The target is a bacterial UspA domain-containing protein: MGVILCATRGGEASLETQDAAIALAKQAGDELIFIYVYDVEFLTHANYALREDLVADELNRMAEFLMTMAVDRAEAQGLSSRSVVREGEFRAELLSALQEERARLLILGRPGEDDGRFALEHLSELARRLQEESGIPVRILPD

We start from this 75-residue, three-helix minibinder: MSDRERYWRALRRYAEEMFARLAKEGPLTPSTAHAIARRFARPLFGEPGEGSEEFQRFMDLLFRALLEAAEEEQQ

This is the structural model for those sequences.
């Protein structure tokens, strides 16, 4: 039994990615972990009236809500899963989580059709670099 | 109601509650609301772009949640 890490987000494209990850984990008998990464770097700019710690707390709560929806979606399809919310730089946090969870596969979500071919090309390059740095296969789903 | 519609309805309701909580703590300007929403929308649309029609709909949903929260604050 291995671990599949699925980097997921909100939006309609994320639902298709989640479904593909759920199907793979069920087929392989693997544990599925959804991961959401957010950052708070934009809060270092002086233009916001609200307290930075308050905004960071709400970003975390929203991330947890998104992850609850993903876990509930897996449960509805007969797969017990869990989630991890990370704060930091997207690539660095994914690499750290891959090692911490000893994952055998990282799944990234295919961009929505509105984002076009350039979005997919950019994501493919990121996937290649993540695989190089981690030694772990990285797939963009759904195909 | 479709799976897509259910998803967006849940997200909108949560965003309205989030902005209502934020509005109680201090002035919530449209620029602040857009900056916050952009951070949530970023994973929706990947790293390459923020200009998709879905991104704009999501930003509009969160902006309307801001307006509702501001109206409740003023009452």
């Amino acid at each position: 039994m291995g671990v599949i890490l699925c980097a997921t987000r909100g939006g309609e494209a994320s639902l298709e990615t989640q479904d593909a990850a759920i199907a793979l984990a069920k087929q392989a008998g693997d544990e599925l972990i959804f991961i959401y990464v957010y950052d708070v770097e934009f809060l270092t700019h002086a233009n916001y009236a609200l307290r930075e710690d308050l905004v960071a707390d709400e970003l975390n709560r929203m991330a947890e809500f998104l992850m609850t929806m993903a876990v509930d979606r897996a449960e509805a399809q007969g797969l017990s899963s869990r989630s991890v919310v990370r704060e930091g730089e997207f690539r660095a946090e994914l690499l750290s989580a891959l090692q911490e969870e000893r994952a055998r596969l990282l799944i990234l979500g295919r961009p929505g059709e509105d984002d076009g071919r350039f979005a997919l090309e950019h994501l493919s390059e990121l996937a290649r670099r993540l695989q190089e740095e981690s030694g772990i296969p990285v797939r963009i789903l759904p195909d | 109601m479709s799976d897509r519609e259910r998803y967006w309805r849940a997200l909108r309701r949560y965003a309205e509650e989030m902005f209502a909580r934020l509005a109680k703590e201090g002035p919530l300007t449209p620029s602040t609301a857009h900056a916050i929403a952009r951070r949530f929308a970023r994973p929706l649309f990947g790293e390459p772009g923020e200009g998709s029609e879905e991104f704009q709909r999501f930003m509009d949903l969160l902006f309307r949640a801001l307006l509702e929260a501001a109206e409740e604050e003023q009452q």

The site centres on a target helix whose hydrophobic side chains include Val55, Leu59, Met62, Phe65 and Met69. Around it lie the target's Arg9–Gly10–Gly11 loop, aromatic Phe42 and Tyr48, and acidic Glu12 and Glu58. Every structure and outcome here is computed, and none comes from a binding experiment. Each trial makes substitutions in the best binder so far, which we call the baseline.

## Trial 1: positions 7, 11 and 54

We begin with Tyr7 to Phe, Leu11 to Glu and Glu54 to Gln, and the design ranks far lower, with no reliable pose to inspect. Phe lacks the hydroxyl that Tyr7 offers to the backbone of target Gly11, and Glu11 would put a charge beside target Met62, Phe65 and Leu66. Either could be costly.

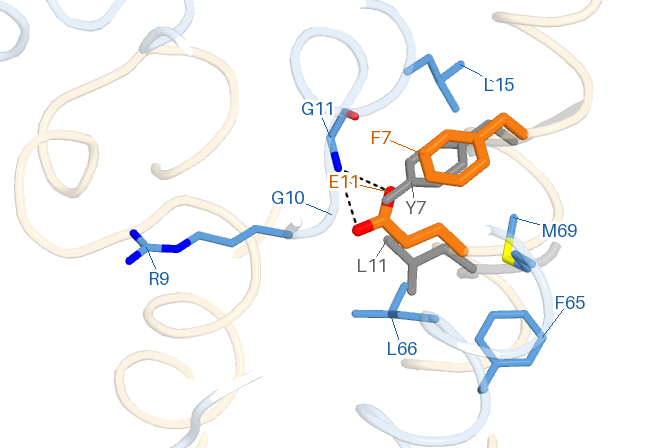
Tyr7 to Phe and Leu11 to Glu near target Gly11, Phe65 and Met69, with old side chains gray, new ones orange and target residues blue. Dashes in these pictures mark polar contacts in a single prediction; only those that persist from model to model count as bonds in the text.

## Trial 2: positions 21, 25 and 45

With Arg21 to Met, Glu25 to Gln and Phe45 to Tyr, the design is predicted to bind far worse, and its placement is uncertain. Met cannot keep Arg21's salt bridge to target Glu58. That may matter, though Glu25, which rests on target Leu54, and Phe45, which grazes target Arg9, change too.

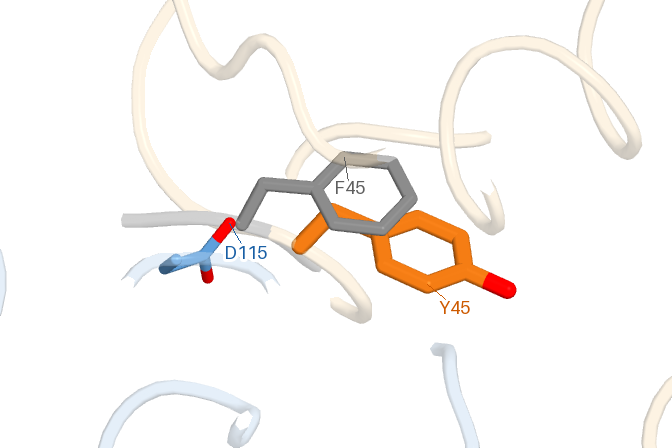
Phe45 to Tyr near target Asp115, with the variant overlaid on the baseline pose.

## Trial 3: positions 35, 45 and 54

Ala35 to Glu, Phe45 to Val and Glu54 to Asp together rank far higher. The shorter Asp54 keeps a hydrogen bond to the backbone of target Glu12, adds one to that of Ala13, and forms a salt bridge with target Arg9. Val45 settles against target Phe90 and Leu126, while position 35 trades target Tyr48 for Phe42. Better polar pairing is a plausible contributor, but we cannot divide the credit. All three enter the baseline.

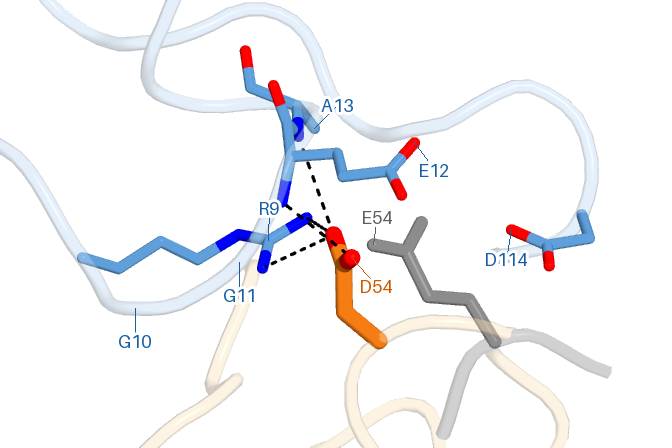
Glu54 to Asp beside target Arg9, Glu12 and Ala13.

## Trial 4: positions 44 and 49

Next come Leu44 to Ala and Gly49 to Leu, and the pair ranks lower. Leu44 lies against target Ala119, His122 and Leu123, whereas Ala44 meets target Phe90. Leu49 leans on target Asp115, but binder Asp54 loses its bond to target Ala13. The new contacts apparently do not repay those lost.

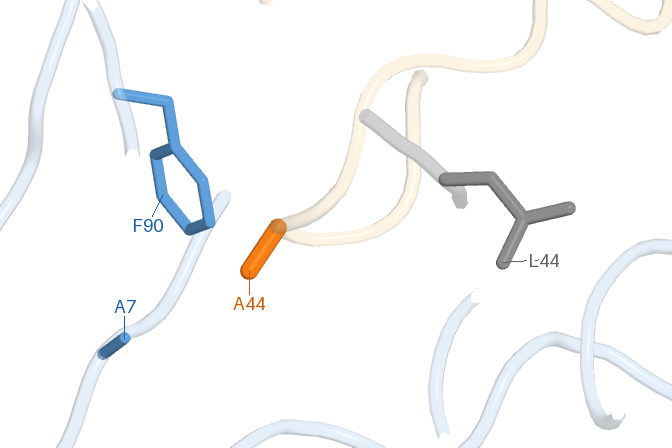
Leu44 to Ala near target Ala7 and Phe90, with the earlier binder overlaid on the variant's pose.

## Trial 5: positions 43 and 44

Pair Leu44 to Ala with Pro43 to Gln, and the result is expected to be a stronger binder. The pose shifts. Where Pro43 touches target Asp115, Gln43 hydrogen-bonds through its backbone to target Arg9 and Tyr36, bonds to the backbone of target Asp39, and contacts Leu59. Ala44 makes a backbone-to-backbone bond with target Gly10 and sits on Met62. Since Ala44 also appears in trial 4, its value may depend on its neighbours. Both substitutions carry forward.

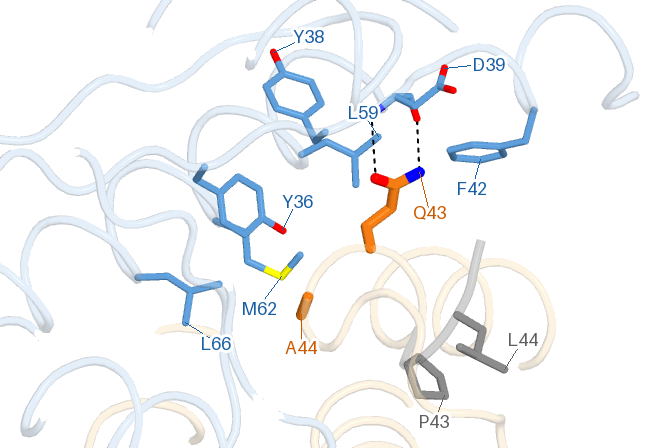
Pro43 to Gln and Leu44 to Ala near target Tyr36, Asp39, Leu59 and Met62, with the earlier binder overlaid on the variant's pose.

## Trial 6: positions 4 and 11

Arg4 to Glu with Leu11 to His is predicted to bind worse. Arg4's salt bridge with target Glu12 gives way to two neighbouring negative charges. His11 still touches target Phe65 and Met69, but brings a more polar group to that greasy surface. Both effects could contribute.

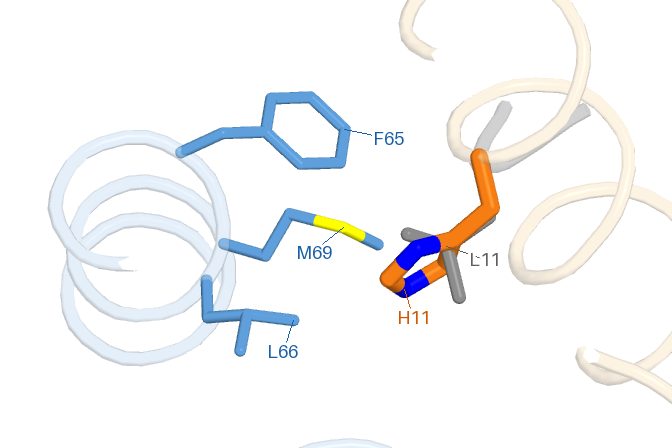
Leu11 to His beside target Phe65, Leu66 and Met69.

## Trial 7: positions 4, 11 and 53

Now we take Arg4 to Tyr, Leu11 to Val and Glu53 to Pro, and the design ranks higher. Tyr4 still lies against target Glu12 and Leu15, giving up the salt bridge but also removing a positive charge near target Arg73. Val11 keeps a hydrophobic contact with target Phe65, and Pro53 rests on target Asp114, which Glu53 only brushes. Less charge repulsion may be part of the gain. This becomes the baseline.

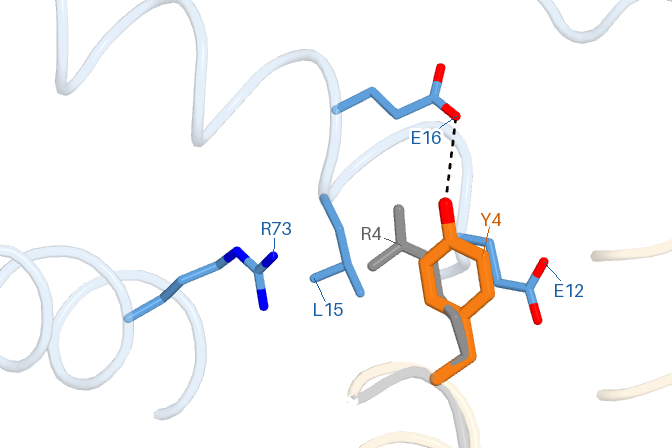
Arg4 to Tyr among target Glu12, Leu15, Glu16 and Arg73.

## Trial 8: positions 26 and 44

Gly26 to Leu and Ala44 to Met give what is expected to be a weaker binder. Locally they look attractive: Leu26 reaches target Arg51, and Met44 keeps alanine's contacts while adding target Tyr36, Leu59 and Leu66. Yet binder Leu22 and Leu28 leave target Leu50, and binder Val11 leaves target Phe65. Extra bulk in one place may loosen the fit elsewhere.

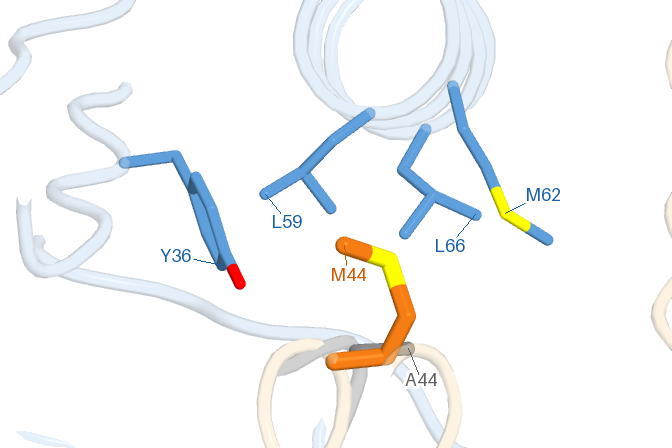
Ala44 to Met among target Tyr36, Leu59, Met62 and Leu66.

## Trial 9: positions 4, 22 and 36

After Tyr4 to Ile, Leu22 to Ser and Ile36 to Met, the design ranks far lower. No dependable complex emerges, so we reason from the baseline. There, Leu22 covers target Leu50 and Glu58, which a small, polar serine would struggle to do. The other substitutions may disturb packing at target Leu15 and Tyr48.

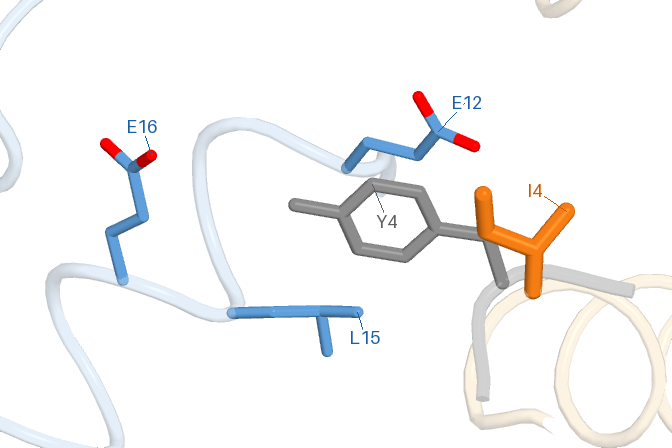
Tyr4 to Ile near target Glu12, Leu15 and Glu16.

## Trial 10: positions 28 and 43

Leu28 to Phe plus Gln43 to Arg ranks about the same. Phe28 keeps leucine's contact with target Leu50. Arg43 gains a salt bridge to target Glu41 and a hydrogen bond to Asn60, and holds on to target Tyr36, but drops the bonds to target Arg9 and Asp39. It looks like an even trade, and the baseline stays.

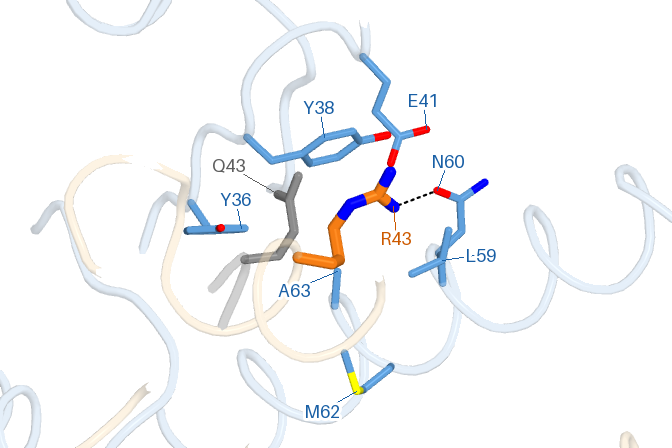
Gln43 to Arg among target Tyr36, Tyr38, Glu41 and Asn60.

## Trial 11: positions 7, 14 and 25

The combination of Tyr7 to Phe, Tyr14 to Ser and Glu25 to Arg is predicted to bind far worse, and yields no trustworthy pose. In the baseline, Tyr7 and Tyr14 hydrogen-bond to the target backbone at Gly11 and Met62, respectively, and Tyr14 lies across target Met62 and Phe65. Losing these anchors is a reasonable explanation, although Arg25, near target Leu54, may contribute.

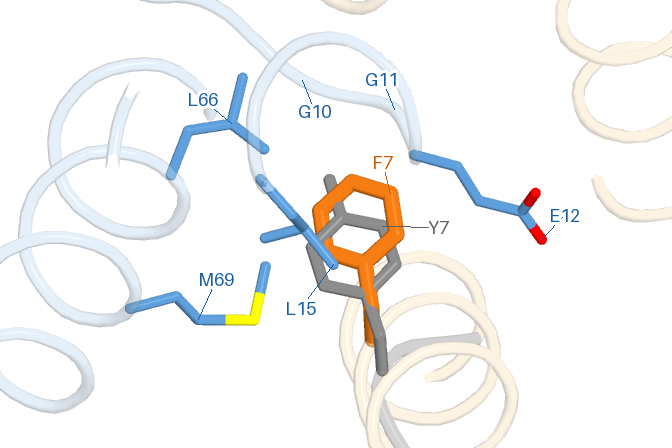
Tyr7 to Phe near target Gly11, Leu15 and Met69, with the variant overlaid on the baseline pose.

## Trial 12: positions 40 and 44

Here we have Phe40 to Trp and Ala44 to Asp, which rank far lower and leave the binding mode unresolved. Phe40 fits against target Val55, Glu58, Leu59 and Met62, where Trp may be too large. Asp44 would press a charge against target Met62, probably shedding water with little in return.

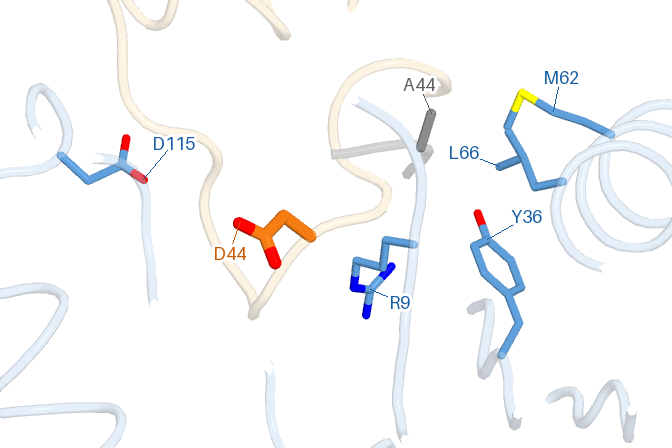
Ala44 to Asp near target Arg9, Tyr36 and Met62, with the variant overlaid on the baseline pose.

## Trial 13: positions 39, 45 and 69

From Arg39 to Leu, Val45 to Leu and Ala69 to Val, we expect a weaker binder. Leu39 still touches target Phe42, Leu45 engages target Arg9 and Gly10, and position 69 makes no lasting contact either way. Binder Gln43 does lose its bond to target Asp39, but the contacts do not clearly explain the drop.

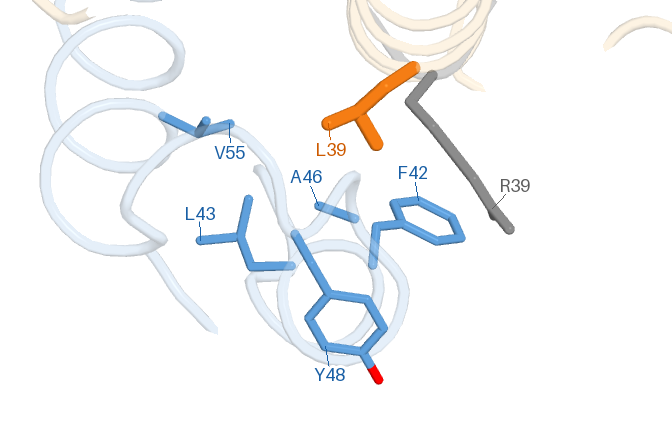
Arg39 to Leu near target Phe42, Tyr48 and Val55.

## Trial 14: positions 7, 43 and 44

With Tyr7 to Phe, Gln43 to Glu and Ala44 to Glu, the design ranks far lower and cannot be placed with confidence. Two new acids would face target Asp39, Leu59 and Met62, an acidic and hydrophobic setting that likely suits neither. Phe7 again accompanies a large drop, but has not been tested alone.

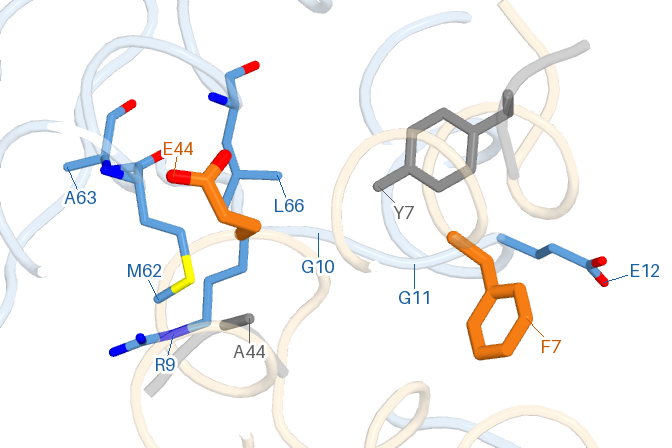
Tyr7 to Phe and Ala44 to Glu near target Gly10, Gly11 and Met62, with the variant overlaid on the baseline pose.

## Trial 15: positions 22, 40 and 43

Leu22 to Pro, Phe40 to Glu and Gln43 to Thr give a design predicted to bind far worse. Without a credible pose, we can only infer why. Proline may disrupt the first helix, Glu40 puts a charge where a ring covers target Leu59 and Met62, and Thr43 may be too short to reach the backbone of target Asp39.

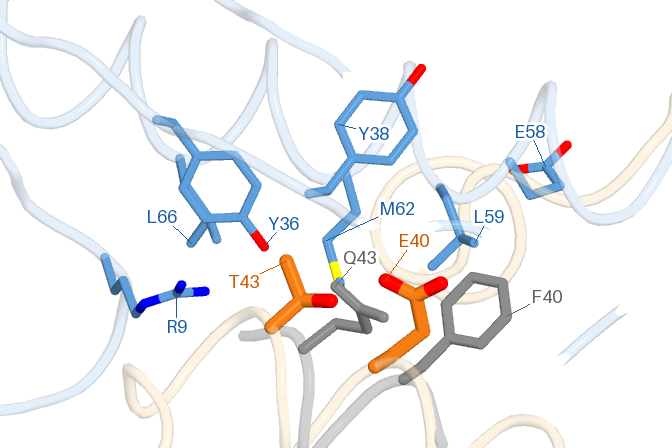
Gln43 to Thr and Phe40 to Glu near target Tyr36, Glu58, Leu59 and Met62, with the variant overlaid on the baseline pose.

## Trial 16: positions 4, 8 and 49

Take Tyr4 to Lys, Trp8 to Arg and Gly49 to Pro, and the design ranks lower. Arg8 forms a salt bridge with target Glu12 but loses tryptophan's contact with Gly11, and Lys4 no longer touches target Leu15. Pro49 takes over from binder Pro48 against target Asp115. Aromatic packing may be worth more here than complementary charge, though the proline complicates the comparison.

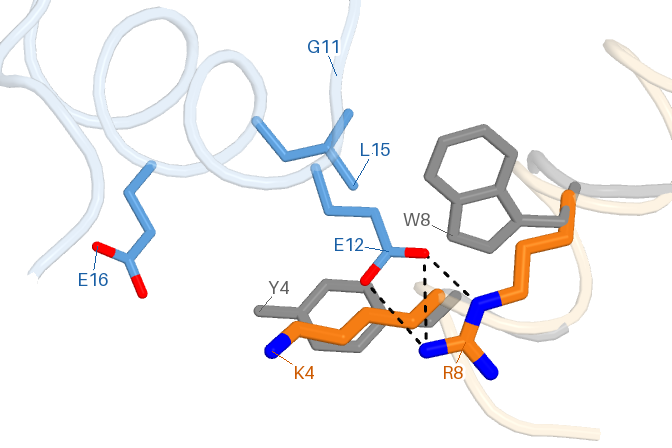
Trp8 to Arg and Tyr4 to Lys beside target Gly11, Glu12, Leu15 and Glu16.

## The resulting design

The best design is the baseline from trial 7: MSDYERYWRAVRRYAEEMFARLAKEGPLTPSTAHEIARRFARQAVGEPGEGSPDFQRFMDLLFRALLEAAEEEQQ

It carries Arg4 to Tyr, Leu11 to Val, Ala35 to Glu, Pro43 to Gln, Leu44 to Ala, Phe45 to Val, Glu53 to Pro and Glu54 to Asp. It ranks far higher than the start, and its interface is confidently predicted.

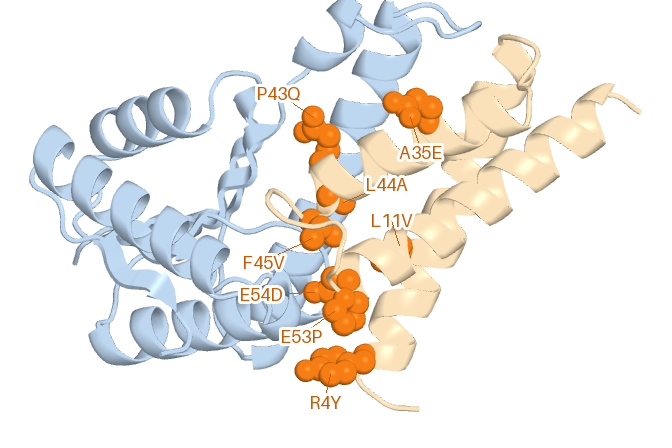
The whole final complex, with the target pale blue, the binder pale orange and side chains that differ from the start as orange spheres.

So what does this target want? Every trial changes several residues, so our answers for single positions are inferences. On the binder's first helix, the predictions favor aromatics at 4, 7 and 8 around target Gly11, Glu12 and Leu15, with Tyr7 and Trp8 also supplying hydrogen bonds. They favor a modest hydrophobe at 11 and tyrosine at 14 over target Phe65, then Arg21 paired with target Glu58 and Leu22 on target Leu50.

On the second helix, they favor Phe40 on the hydrophobic patch, a long hydrogen-bonding side chain such as Gln or Arg at 43, and a small residue at 44, whose backbone meets target Gly10. From the third, Asp54 bonds to the target backbone at Glu12 and Ala13.

The predictions disfavor designs with acids at binder positions 4, 11, 40, 43 or 44, without the tyrosines at 7 and 14, or with added bulk that gains local contacts at the expense of the wider fit.